Side-chain swaps in a nanobody against a TrkA family potassium uptake protein

The nanobody covers a mixed surface on its target, a TrkA family potassium uptake protein from Spirochaetota: a largely nonpolar patch of strand and loop residues, bordered by an acidic stretch of loop. All structures and binding outcomes here are computed predictions, and none has been measured in an experiment.

Target sequence: METNKNFAVIGLGEFGSRICEVLVDGGASVVAFDHDIQAVERIKKIVPAAMLVETTNEEALLKAPLDDVEVAIVAIGNNIEASVLTTTLLKQRDIPYVLARAVSPLHATVLRRVGANEVLNIEISAATRIARRLISPDVMDSITVTKDFSIREIIVPKFFIGKTVGTLALKEKFNITLIALVRMDLDIDSVGNPVKQEAMHYPEDDFELREGDKLFLIGSNIKLEEFRNM

Starting nanobody: QVQLVESGGGLVQAGGSLRLSCAASGLTFSNYALGWFRQAPGKEREFVAAISRKGRTHYADSVKGRFTISRDNSKNTQYLQMNSLKPEDTAVYYCAAGKFGGFEDESFVDYWGQGTQVTVSS

This is the structural model for those sequences.
């Protein structure tokens, strides 16, 4: 359903160009803008509707072919003035949804104040995710559900080896839900040699936990950490 | 298969009026911005007028105030009303459709008509 919408992407650095690629691969209609002719010529290979627009020229931006755009992405990076001006003008053109890239919390606040419907700070989000992964010595994949809740992959703690899923009472003791379990099982490859491969299990209460089992759990960050440290 | 077919061209005396029509098959005009171009003998094709899906219009300076573009999405048709015609308006007129408009750059045109001749005599 979103593939029926017309998109505009303003700013064709790495971020903006990648958005163009993904949108086009998804069958969306895209118009693209940048002040650098080399960026415009490069993106024309995948977005034919690309135009040179000086983003600091208010008149040129107001005259840009944006009348039929439903979603605009302001992907301008380091030029905060151009970012804020562009976002303001897009809302003045009554574009229903404007997503804007922010480079700082203050920039994000200003973008919201001038009418951006969605603001994201890519660098802070990526840096936070990377740093959190690096300070964990057991590098565990995690998916943020809310600020305080996550889905985590945790190697079964030694205390629980030999116990069953039911006897752990994860919900009652930790308010944690077990989604699935991954175990290294022996299998046979196409040549007939034994090989270890990961197998997904959705265990019942009588399923015994073994050393090396990986548990996919959802719960609060605090309770997940308490469980991991047992 | 997409086809854009123009009609309403012909011979007219200077100061007169014509109304061009363009009907589409294989394409739903309500999903597109629409426009008109023209090409006089020995000259490059030039933008004339455009209308967005929302009805906002744009005109070349040479026709502003004399020409009016319109659309009727229920008939899958667009129109160009040409008033106060001059000999300089003599050209083949082409129907155009594209997702975004911005037809001053022809790379924004996704579909072209075959053209209809307009001749304005003195």
């Amino acid at each position: 359903m979103e593939t029926n919408k017309n998109f505009a992407v303003i700013g064709l650095g790495e971020f903006g160009s990648r958005i163009c690629e993904v949108l086009v691969d998804g069958g969306a209609s895209v118009v693209a803008f940048d002040h650098d002719i080399q960026a415009v010529e490069r993106i024309k290979k995948i977005v034919p509707a690309a135009m040179l627009v000086e983003t600091t020229n208010e008149e040129a931006l107001l005259k840009a072919p944006l009348d039929d755009v439903e979603v605009a992405i302001v992907a301008i990076g380091n030029n905060i003035e151009a970012s804020v001006l562009t976002t303001t003008l897009l809302k003045q053109r009554d574009i229903p949804y404007v997503l804007a890239r922010a480079v700082s919390p203050l920039h994000a606040t200003v973008l919201r104040r001038v009418g951006a419907n969605e603001v994201l700070n890519i660098e802070i989000s990526a840096a936070t995710r990377i740093a959190r992964r690096l300070i964990s010595p057991d590098v565990m994949d995690s998916i943020t559900v809310t600020k305080d809740f996550s889905i985590r992959e945790i190697i079964v703690p030694k205390f629980f080896i030999g116990k069953t899923v039911g006897t752990l009472a994860l919900k009652e003791k930790f308010n944690i839900t077990l989604i699935a379990l991954v175990r290294m099982d022996l299998d046979i490859d196409s040549v007939g040699n034994p090989v270890k491969q990961e197998a997904m299990h959705y265990p019942e209460d009588d399923f015994e936990l073994r050393e090396g089992d990986k548990l996919f759990l959802i719960g609060s960050n605090i309770k997940l950490e308490e469980f991991r440290n047992m | 298969q997409v086809q854009l077919v123009e009609s309403g061209g012909g011979l007219v005396q200077a100061g007169g009026s014509l109304r061009l029509s363009c009907a589409a098959s294989g394409l739903t005009f309500s999903n597109y911005a629409l426009g008109w171009f023209r090409q006089a003998p020995g000259k490059e094709r030039e933008f004339v007028a455009a209308i967005s899906r929302k009805g906002r219009t744009h005109y070349a300076d040479s026709v502003k105030g004399r020409f009016t573009i319109s659309r009727d999405n229920s008939k899958n048709t667009q129109y160009l009303q040409m008033n106060s015609l001059k000999p300089e308006d003599t050209a083949v007129y082409y129907c155009a459709a594209g997702k975004f408009g911005g037809f001053e750059d022809e790379s924004f045109v996704d579909y072209w008509g075959q053209g209809t001749q307009v001749t304005v005599s003195s």

Residues are numbered sequentially along each chain, not by an antibody scheme. At the start, the binder's CDR2 meets the acidic loop at target Asp67, Asp68 and Glu70, while CDR3 lays Phe100 and Phe108 on the patch around target Val31. Each mutant is made from the current lead and compared with it, beginning with the starting nanobody.

1. Introducing K99L/F100Y/F108V is predicted to lower binding sharply. In the current lead, binder Lys99 rests on target Ser29 and hydrogen-bonds through its backbone to target Asn6. Phe100 covers target Asn6, Ser29, Val30, Val31 and Val69, and Phe108 covers target Val31, Ala49, Ala50, Met51 and Pro65. The mutant cannot be placed reliably on the target. Adding a hydroxyl to one ring and removing the other plausibly spoils the nonpolar fit, though the swaps cannot be judged separately.

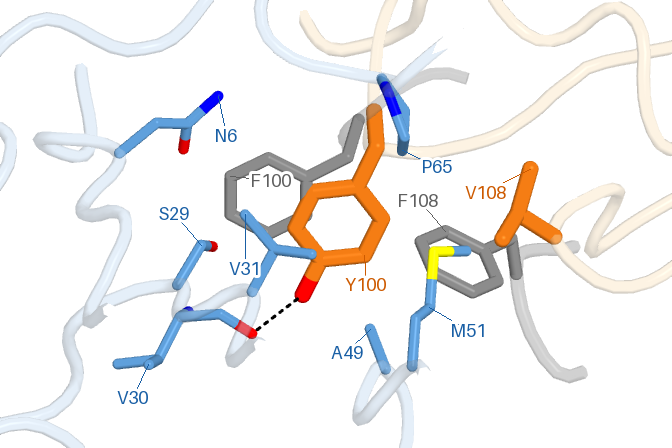
F100Y and F108V near target Val31, Ala49 and Pro65, with old side chains in gray, new ones in orange and target residues in blue. These views use one predicted model apiece and draw its polar contacts as dashes; the description keeps to bonds found in a majority of the models.

2. There is reason to expect that F100Y/F108L makes binding weaker. Binder Tyr100 keeps target Ser29 and Val31 and reaches Ala49, but leaves Asn6, Val30 and Val69. Binder Leu108 holds only target Ala49 and Pro65. Elsewhere, binder Lys99 slips off target Ser29, while binder His58 gains packing on target Asp67 and binder Gly101 a backbone hydrogen bond to target Leu66. These gains apparently do not repay the thinner coverage of the patch.

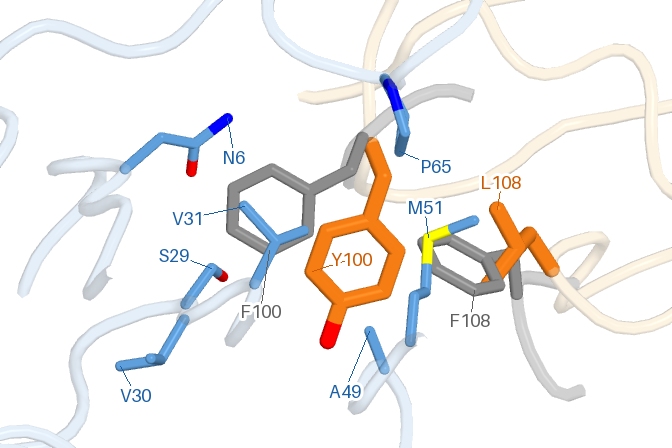
F100Y and F108L with target Ser29, Val31, Ala49 and Pro65.

3. Following R53Y/G101M, the modelled complex is less stable. Binder Tyr53 keeps the arginine's contacts with target Asp68, but the salt bridge to target Glu70 becomes a hydrogen bond. Binder Met101, like the glycine, only grazes target Pro65. Binder Ser52 and Phe103 gain contacts with target Asp68 and Lys63 respectively, and binder Lys99 loses its bond to target Asn6. Giving up a positive charge beside an acidic loop is a plausible cost.

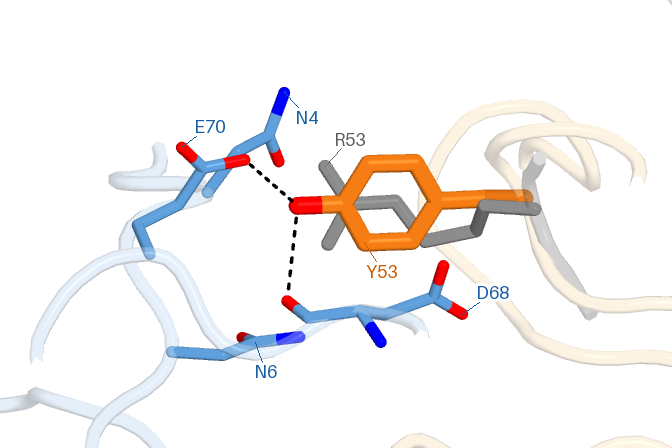
R53Y beside target Asn6, Asp68 and Glu70.

4. Predicted binding under R53K/F100S/G102I is severely impaired, and no dependable bound arrangement emerges. Lysine keeps the charge at binder position 53, but serine cannot cover the surface around target Val31 as phenylalanine does. Isoleucine also adds a branched side chain where binder Gly102 skims target Pro65, which may restrict the shape of CDR3.

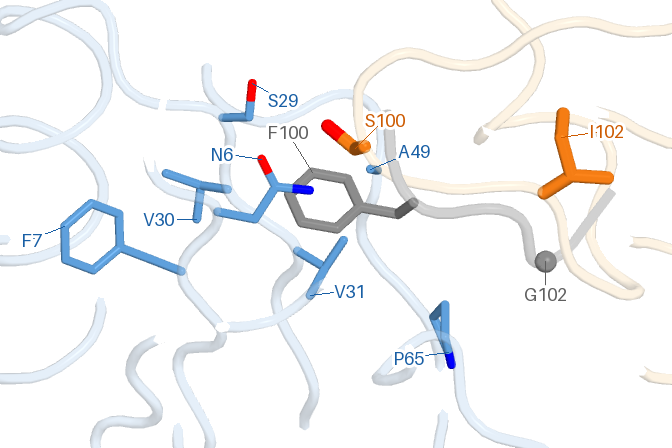
F100S and G102I with target Asn6, Val31 and Pro65.

5. Should the binder carry R53M/F100V/G102V, its affinity is expected to fall steeply. Its position on the target becomes uncertain, so only the old contacts offer clues. Methionine cannot form the salt bridge to target Glu70, and valine at binder position 100 is nonpolar but lacks the ring's reach. Hydrophobicity alone may be insufficient there, although the accompanying swaps cloud that reading.

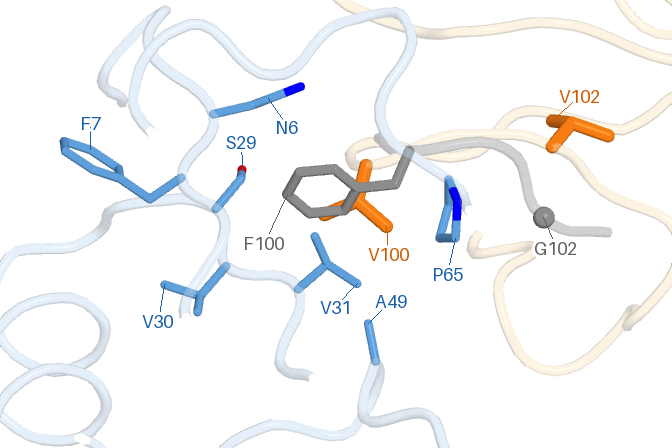
F100V and G102V with target Ser29, Val31 and Pro65.

6. If R56N/G101D/S107G were made, modelled binding would be improved. Binder Asn56 replaces the arginine's salt bridge to target Asp67 with a hydrogen bond and still lies against it. Binder Asp101 brings a like charge near that same aspartate, and Gly107 lightly brushes target Pro48 and Ala49, where the serine brushed Pro48. Two unchanged binder residues gain bonds: Ser52 hydrogen-bonds to target Asp67, and Asp105 forms a salt bridge with target Lys44. The benefit may come from the loops settling differently, and no single swap can be credited. This mutant becomes the current lead.

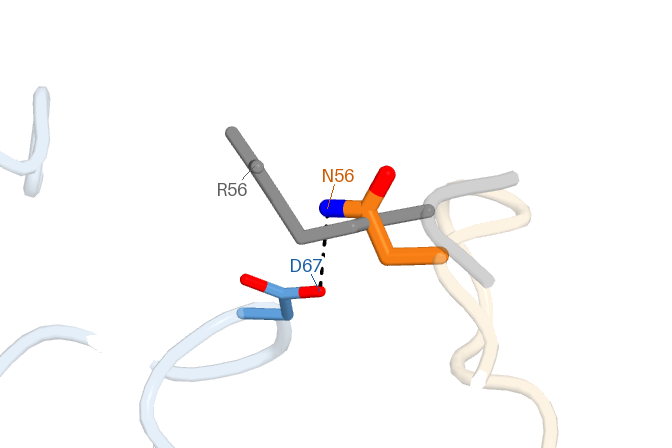
R56N beside target Asp67.

7. Introducing R53Q/G107P is predicted to lower binding greatly, leaving no trustworthy placement. Glutamine lacks the charge that pairs binder Arg53 with target Glu70. Proline constrains the backbone where binder Gly107 passes target Pro48 and Ala49. Either change could unseat the binder.

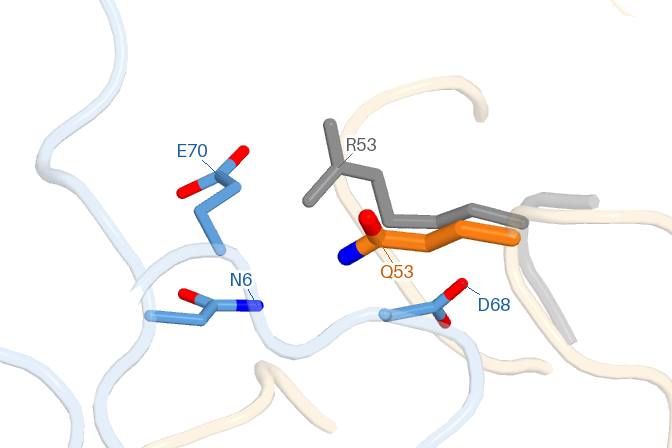
R53Q laid onto the current lead's pose, near target Asn6, Asp68 and Glu70.

8. There is reason to expect that K99F/D101Y makes binding much weaker. Tyrosine removes the like charge next to target Asp67, yet the mutant finds no clear binding position. One reading is that large rings fit poorly at these sites, where binder Lys99 meets the polar Asn6 and Ser29 of the target and binder Asp101 faces the acidic loop.

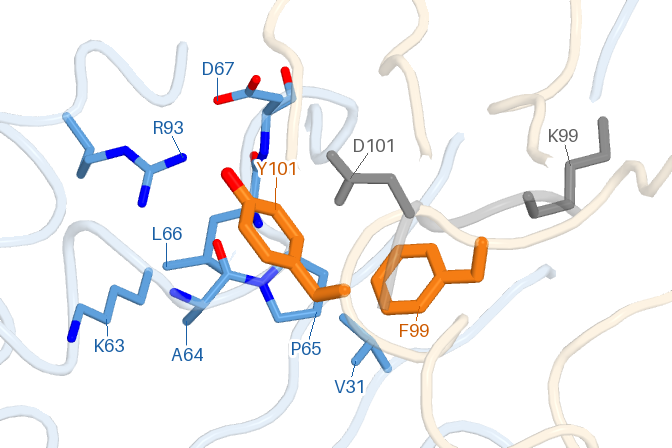
K99F and D101Y laid onto the current lead's pose, with target Val31, Pro65, Asp67 and Arg93.

9. Following N31E/D101E, the complex is predicted to be more stable. Binder position 31 makes no lasting target contact before or after. Binder Glu101, one methylene longer than aspartate, now lies against target Pro65 and Asp67 and hydrogen-bonds to the backbone of target Leu66 and Asp67. Backbone amides are good partners for a carboxylate, and these bonds may outweigh repulsion from target Asp67 and Asp68. The contacts point to Glu101, but neither swap is tested alone. Both are carried forward in the current lead.

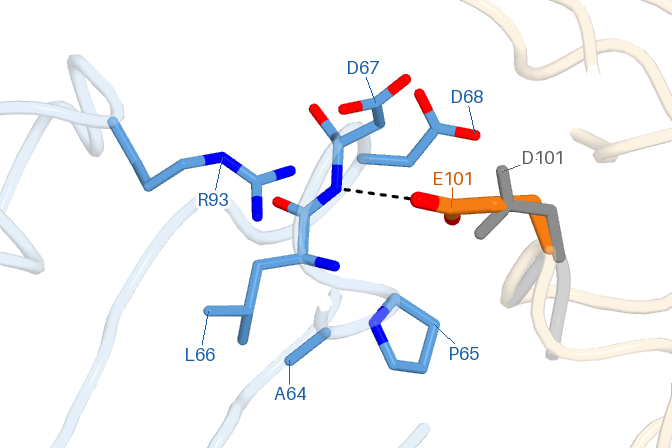
D101E with target Pro65, Leu66, Asp67 and Asp68.

10. Computed binding under R53Y/G107R/F108L is badly impaired, and the bound geometry is unresolved. Tyrosine at binder position 53 lacked the salt bridge in mutant 3, and leucine at 108 covered less of the patch in mutant 2. Both costs may recur here, alongside a long arginine where glycine lay near target Pro48 and Ala49.

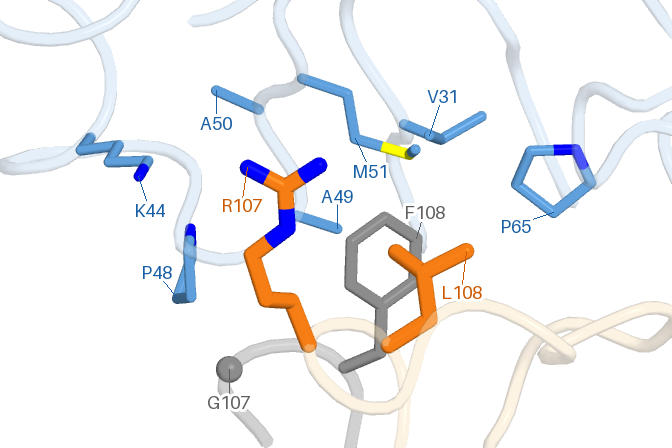
F108L and G107R with target Val31, Pro48, Ala49 and Pro65.

11. Should the binder carry K54N/G107I, its predicted affinity will fall a long way. In the current lead, binder Lys54 rests on target Asp67, hydrogen-bonds to that residue's backbone and uses its own backbone to bond to target Asp68. Asparagine is shorter and uncharged, while isoleucine may crowd or stiffen CDR3. With no reliable model of the mutant complex, both explanations remain inferences.

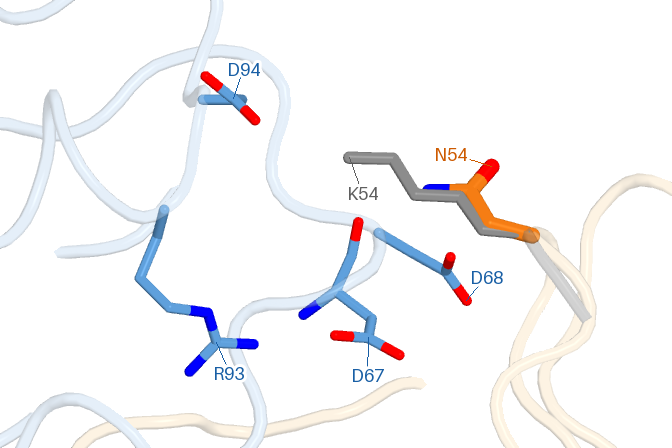
K54N laid onto the current lead's pose, near target Asp67, Asp68, Arg93 and Asp94.

12. If N56K/K99E/G102L were made, predicted binding would be heavily compromised. The swaps replace the amide that bonds to target Asp67, reverse the charge lying on target Asn6 and Ser29, and add bulk near target Pro65. No convincing pose results. Lysine might seem a natural partner for the aspartate, but it does not rescue this combination.

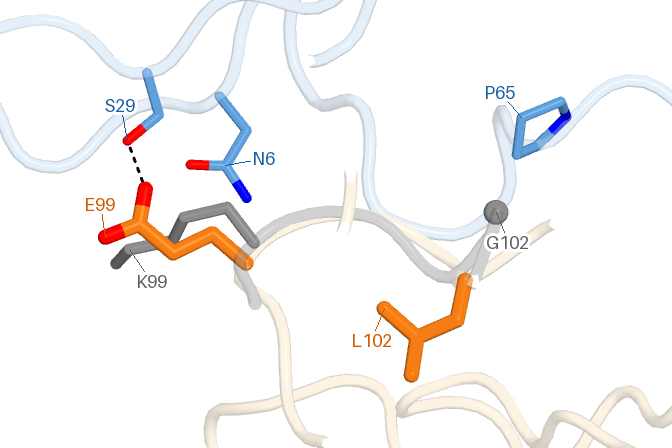
K99E and G102L with target Asn6, Ser29 and Pro65.

13. Introducing A33M/R53Y/G107L is expected to lower binding drastically, and the binder has no well-defined place on the target. Binder Ala33 only just reaches target Asp68, as binder Gly107 does target Pro48 and Ala49, but light contact need not mean room for a larger residue. Crowding could compound the loss of the charge facing target Glu70.

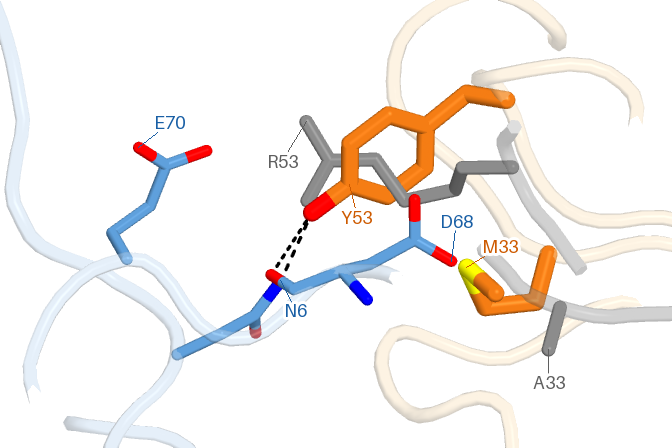
R53Y and A33M near target Asn6, Asp68 and Glu70.

14. There is reason to expect that N56S/F100V/E101N makes binding far weaker. Each swap shortens a contacting side chain of the binder: Asn56 on target Asp67, Phe100 on the patch around target Val31, and Glu101 on the backbone of target Leu66 and Asp67. Lost reach is a reasonable explanation, though the mutant's placement is too uncertain to confirm it.

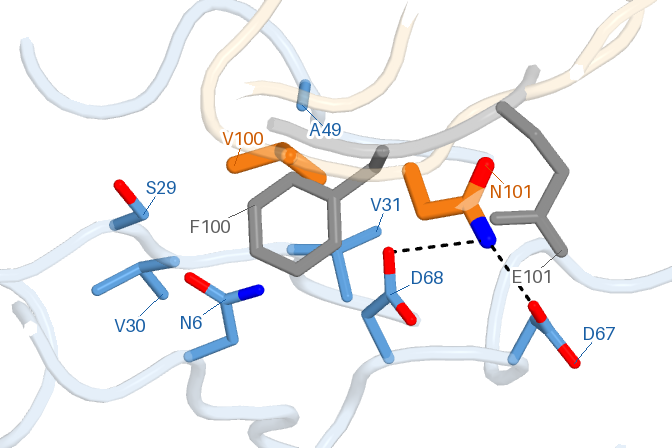
F100V and E101N with target Val31, Asp67 and Asp68.

15. Following S52A/G102S/D105E, the computed complex is much less stable. Binder Ala52 still touches target Asp67 but lacks the hydroxyl that bonded to it, and binder His58 picks up a hydrogen bond to that aspartate. Binder Glu105 loses the salt bridge to target Lys44 and merely grazes target Met51. Binder Ser102 skims target Pro65 as glycine did. The lost bonds are those gained in mutant 6, which suggests that they matter and that keeping a charge does not guarantee keeping its partner.

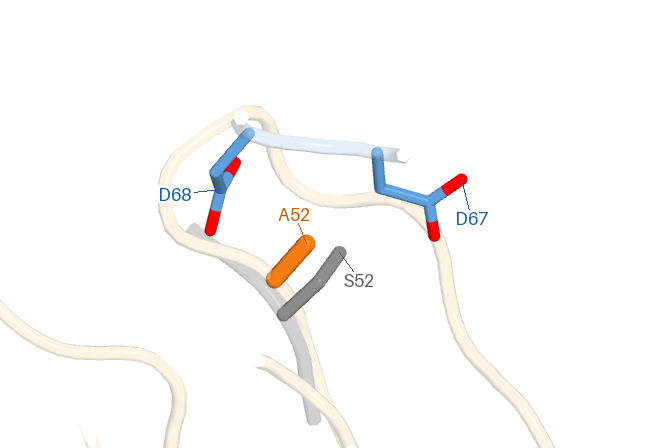
S52A beside target Asp67 and Asp68.

16. Binding under G102Y/G107N is predicted to be impaired. Both new side chains add packing where the glycines made little: binder Tyr102 on target Met51 and Pro65, and binder Asn107 on target Pro48. However, the salt bridge from binder Asp105 to target Lys44 disappears. The extra contact may come at the price of the loop shape that supports this bridge.

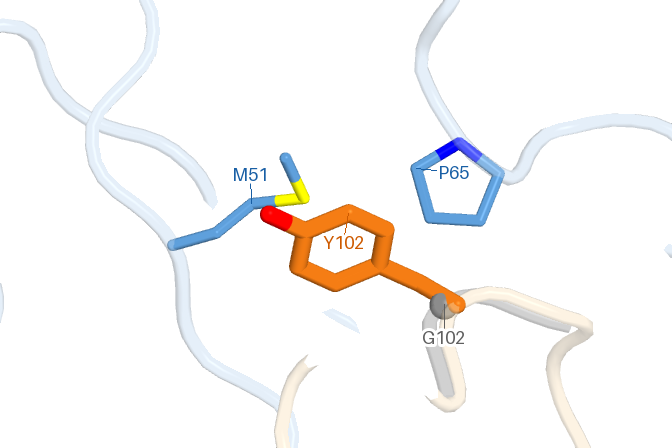
G102Y with target Met51 and Pro65.

17. Should the binder carry F100I/G102V, its modelled affinity will fall sharply, with no credible bound position. Isoleucine is nonpolar, but its branched shape probably cannot reproduce the flat ring's spread from target Asn6 to Val69. Valine at binder position 102 may also restrict the loop beside target Pro65.

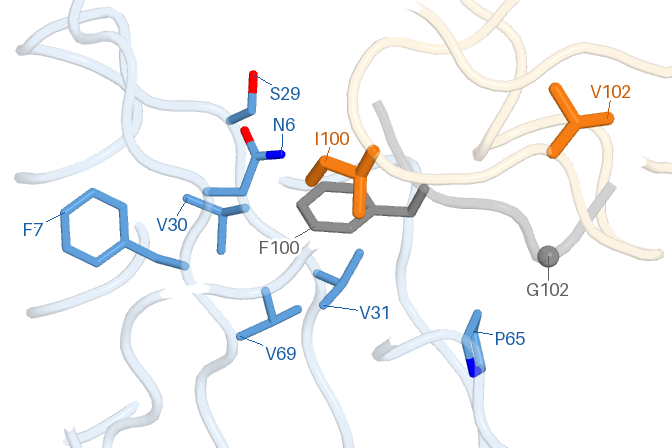
F100I and G102V with target Asn6, Val31, Pro65 and Val69.

The best design overall is mutant 9, which differs from the start by N31E/R56N/G101E/S107G. It is predicted to bind far better than the starting nanobody, and its interface is modelled with confidence.

Final sequence: QVQLVESGGGLVQAGGSLRLSCAASGLTFSEYALGWFRQAPGKEREFVAAISRKGNTHYADSVKGRFTISRDNSKNTQYLQMNSLKPEDTAVYYCAAGKFEGFEDEGFVDYWGQGTQVTVSS

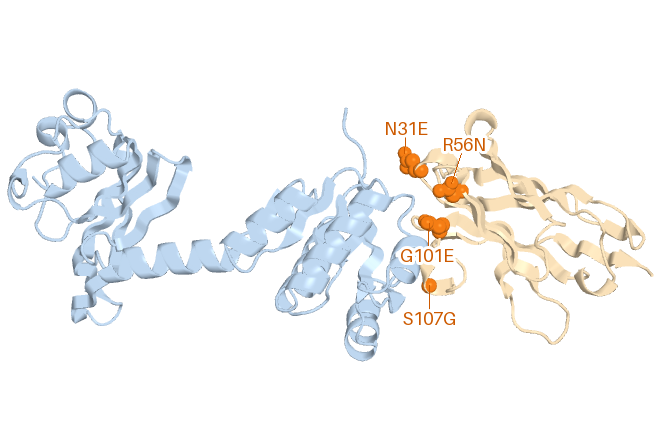
The whole final complex, with the target in pale blue, the binder in pale orange and the side chains that differ from the start as orange spheres.

On the nonpolar patch, the predictions favor phenylalanine at binder positions 100 and 108, with Lys99 alongside on target Asn6 and Ser29. On the acidic loop, they favor a mix of positive charge and neutral hydrogen bonding: binder Arg53 paired with target Glu70, binder Lys54 along target Asp67 and Asp68, and binder Ser52 and Asn56 bonded to target Asp67. Acidic binder residues also suit this surface when their length fits, with Glu101 reaching the loop's backbone and Asp105 reaching target Lys44.

The predictions also favor glycine at binder positions 102 and 107, perhaps because it lets CDR3 take the shape these contacts need. They disfavor combinations that replace either phenylalanine, remove the charge at 53 or 54, or build out those glycines. Every mutant carries several swaps, so these preferences describe combinations and are not established for any position alone.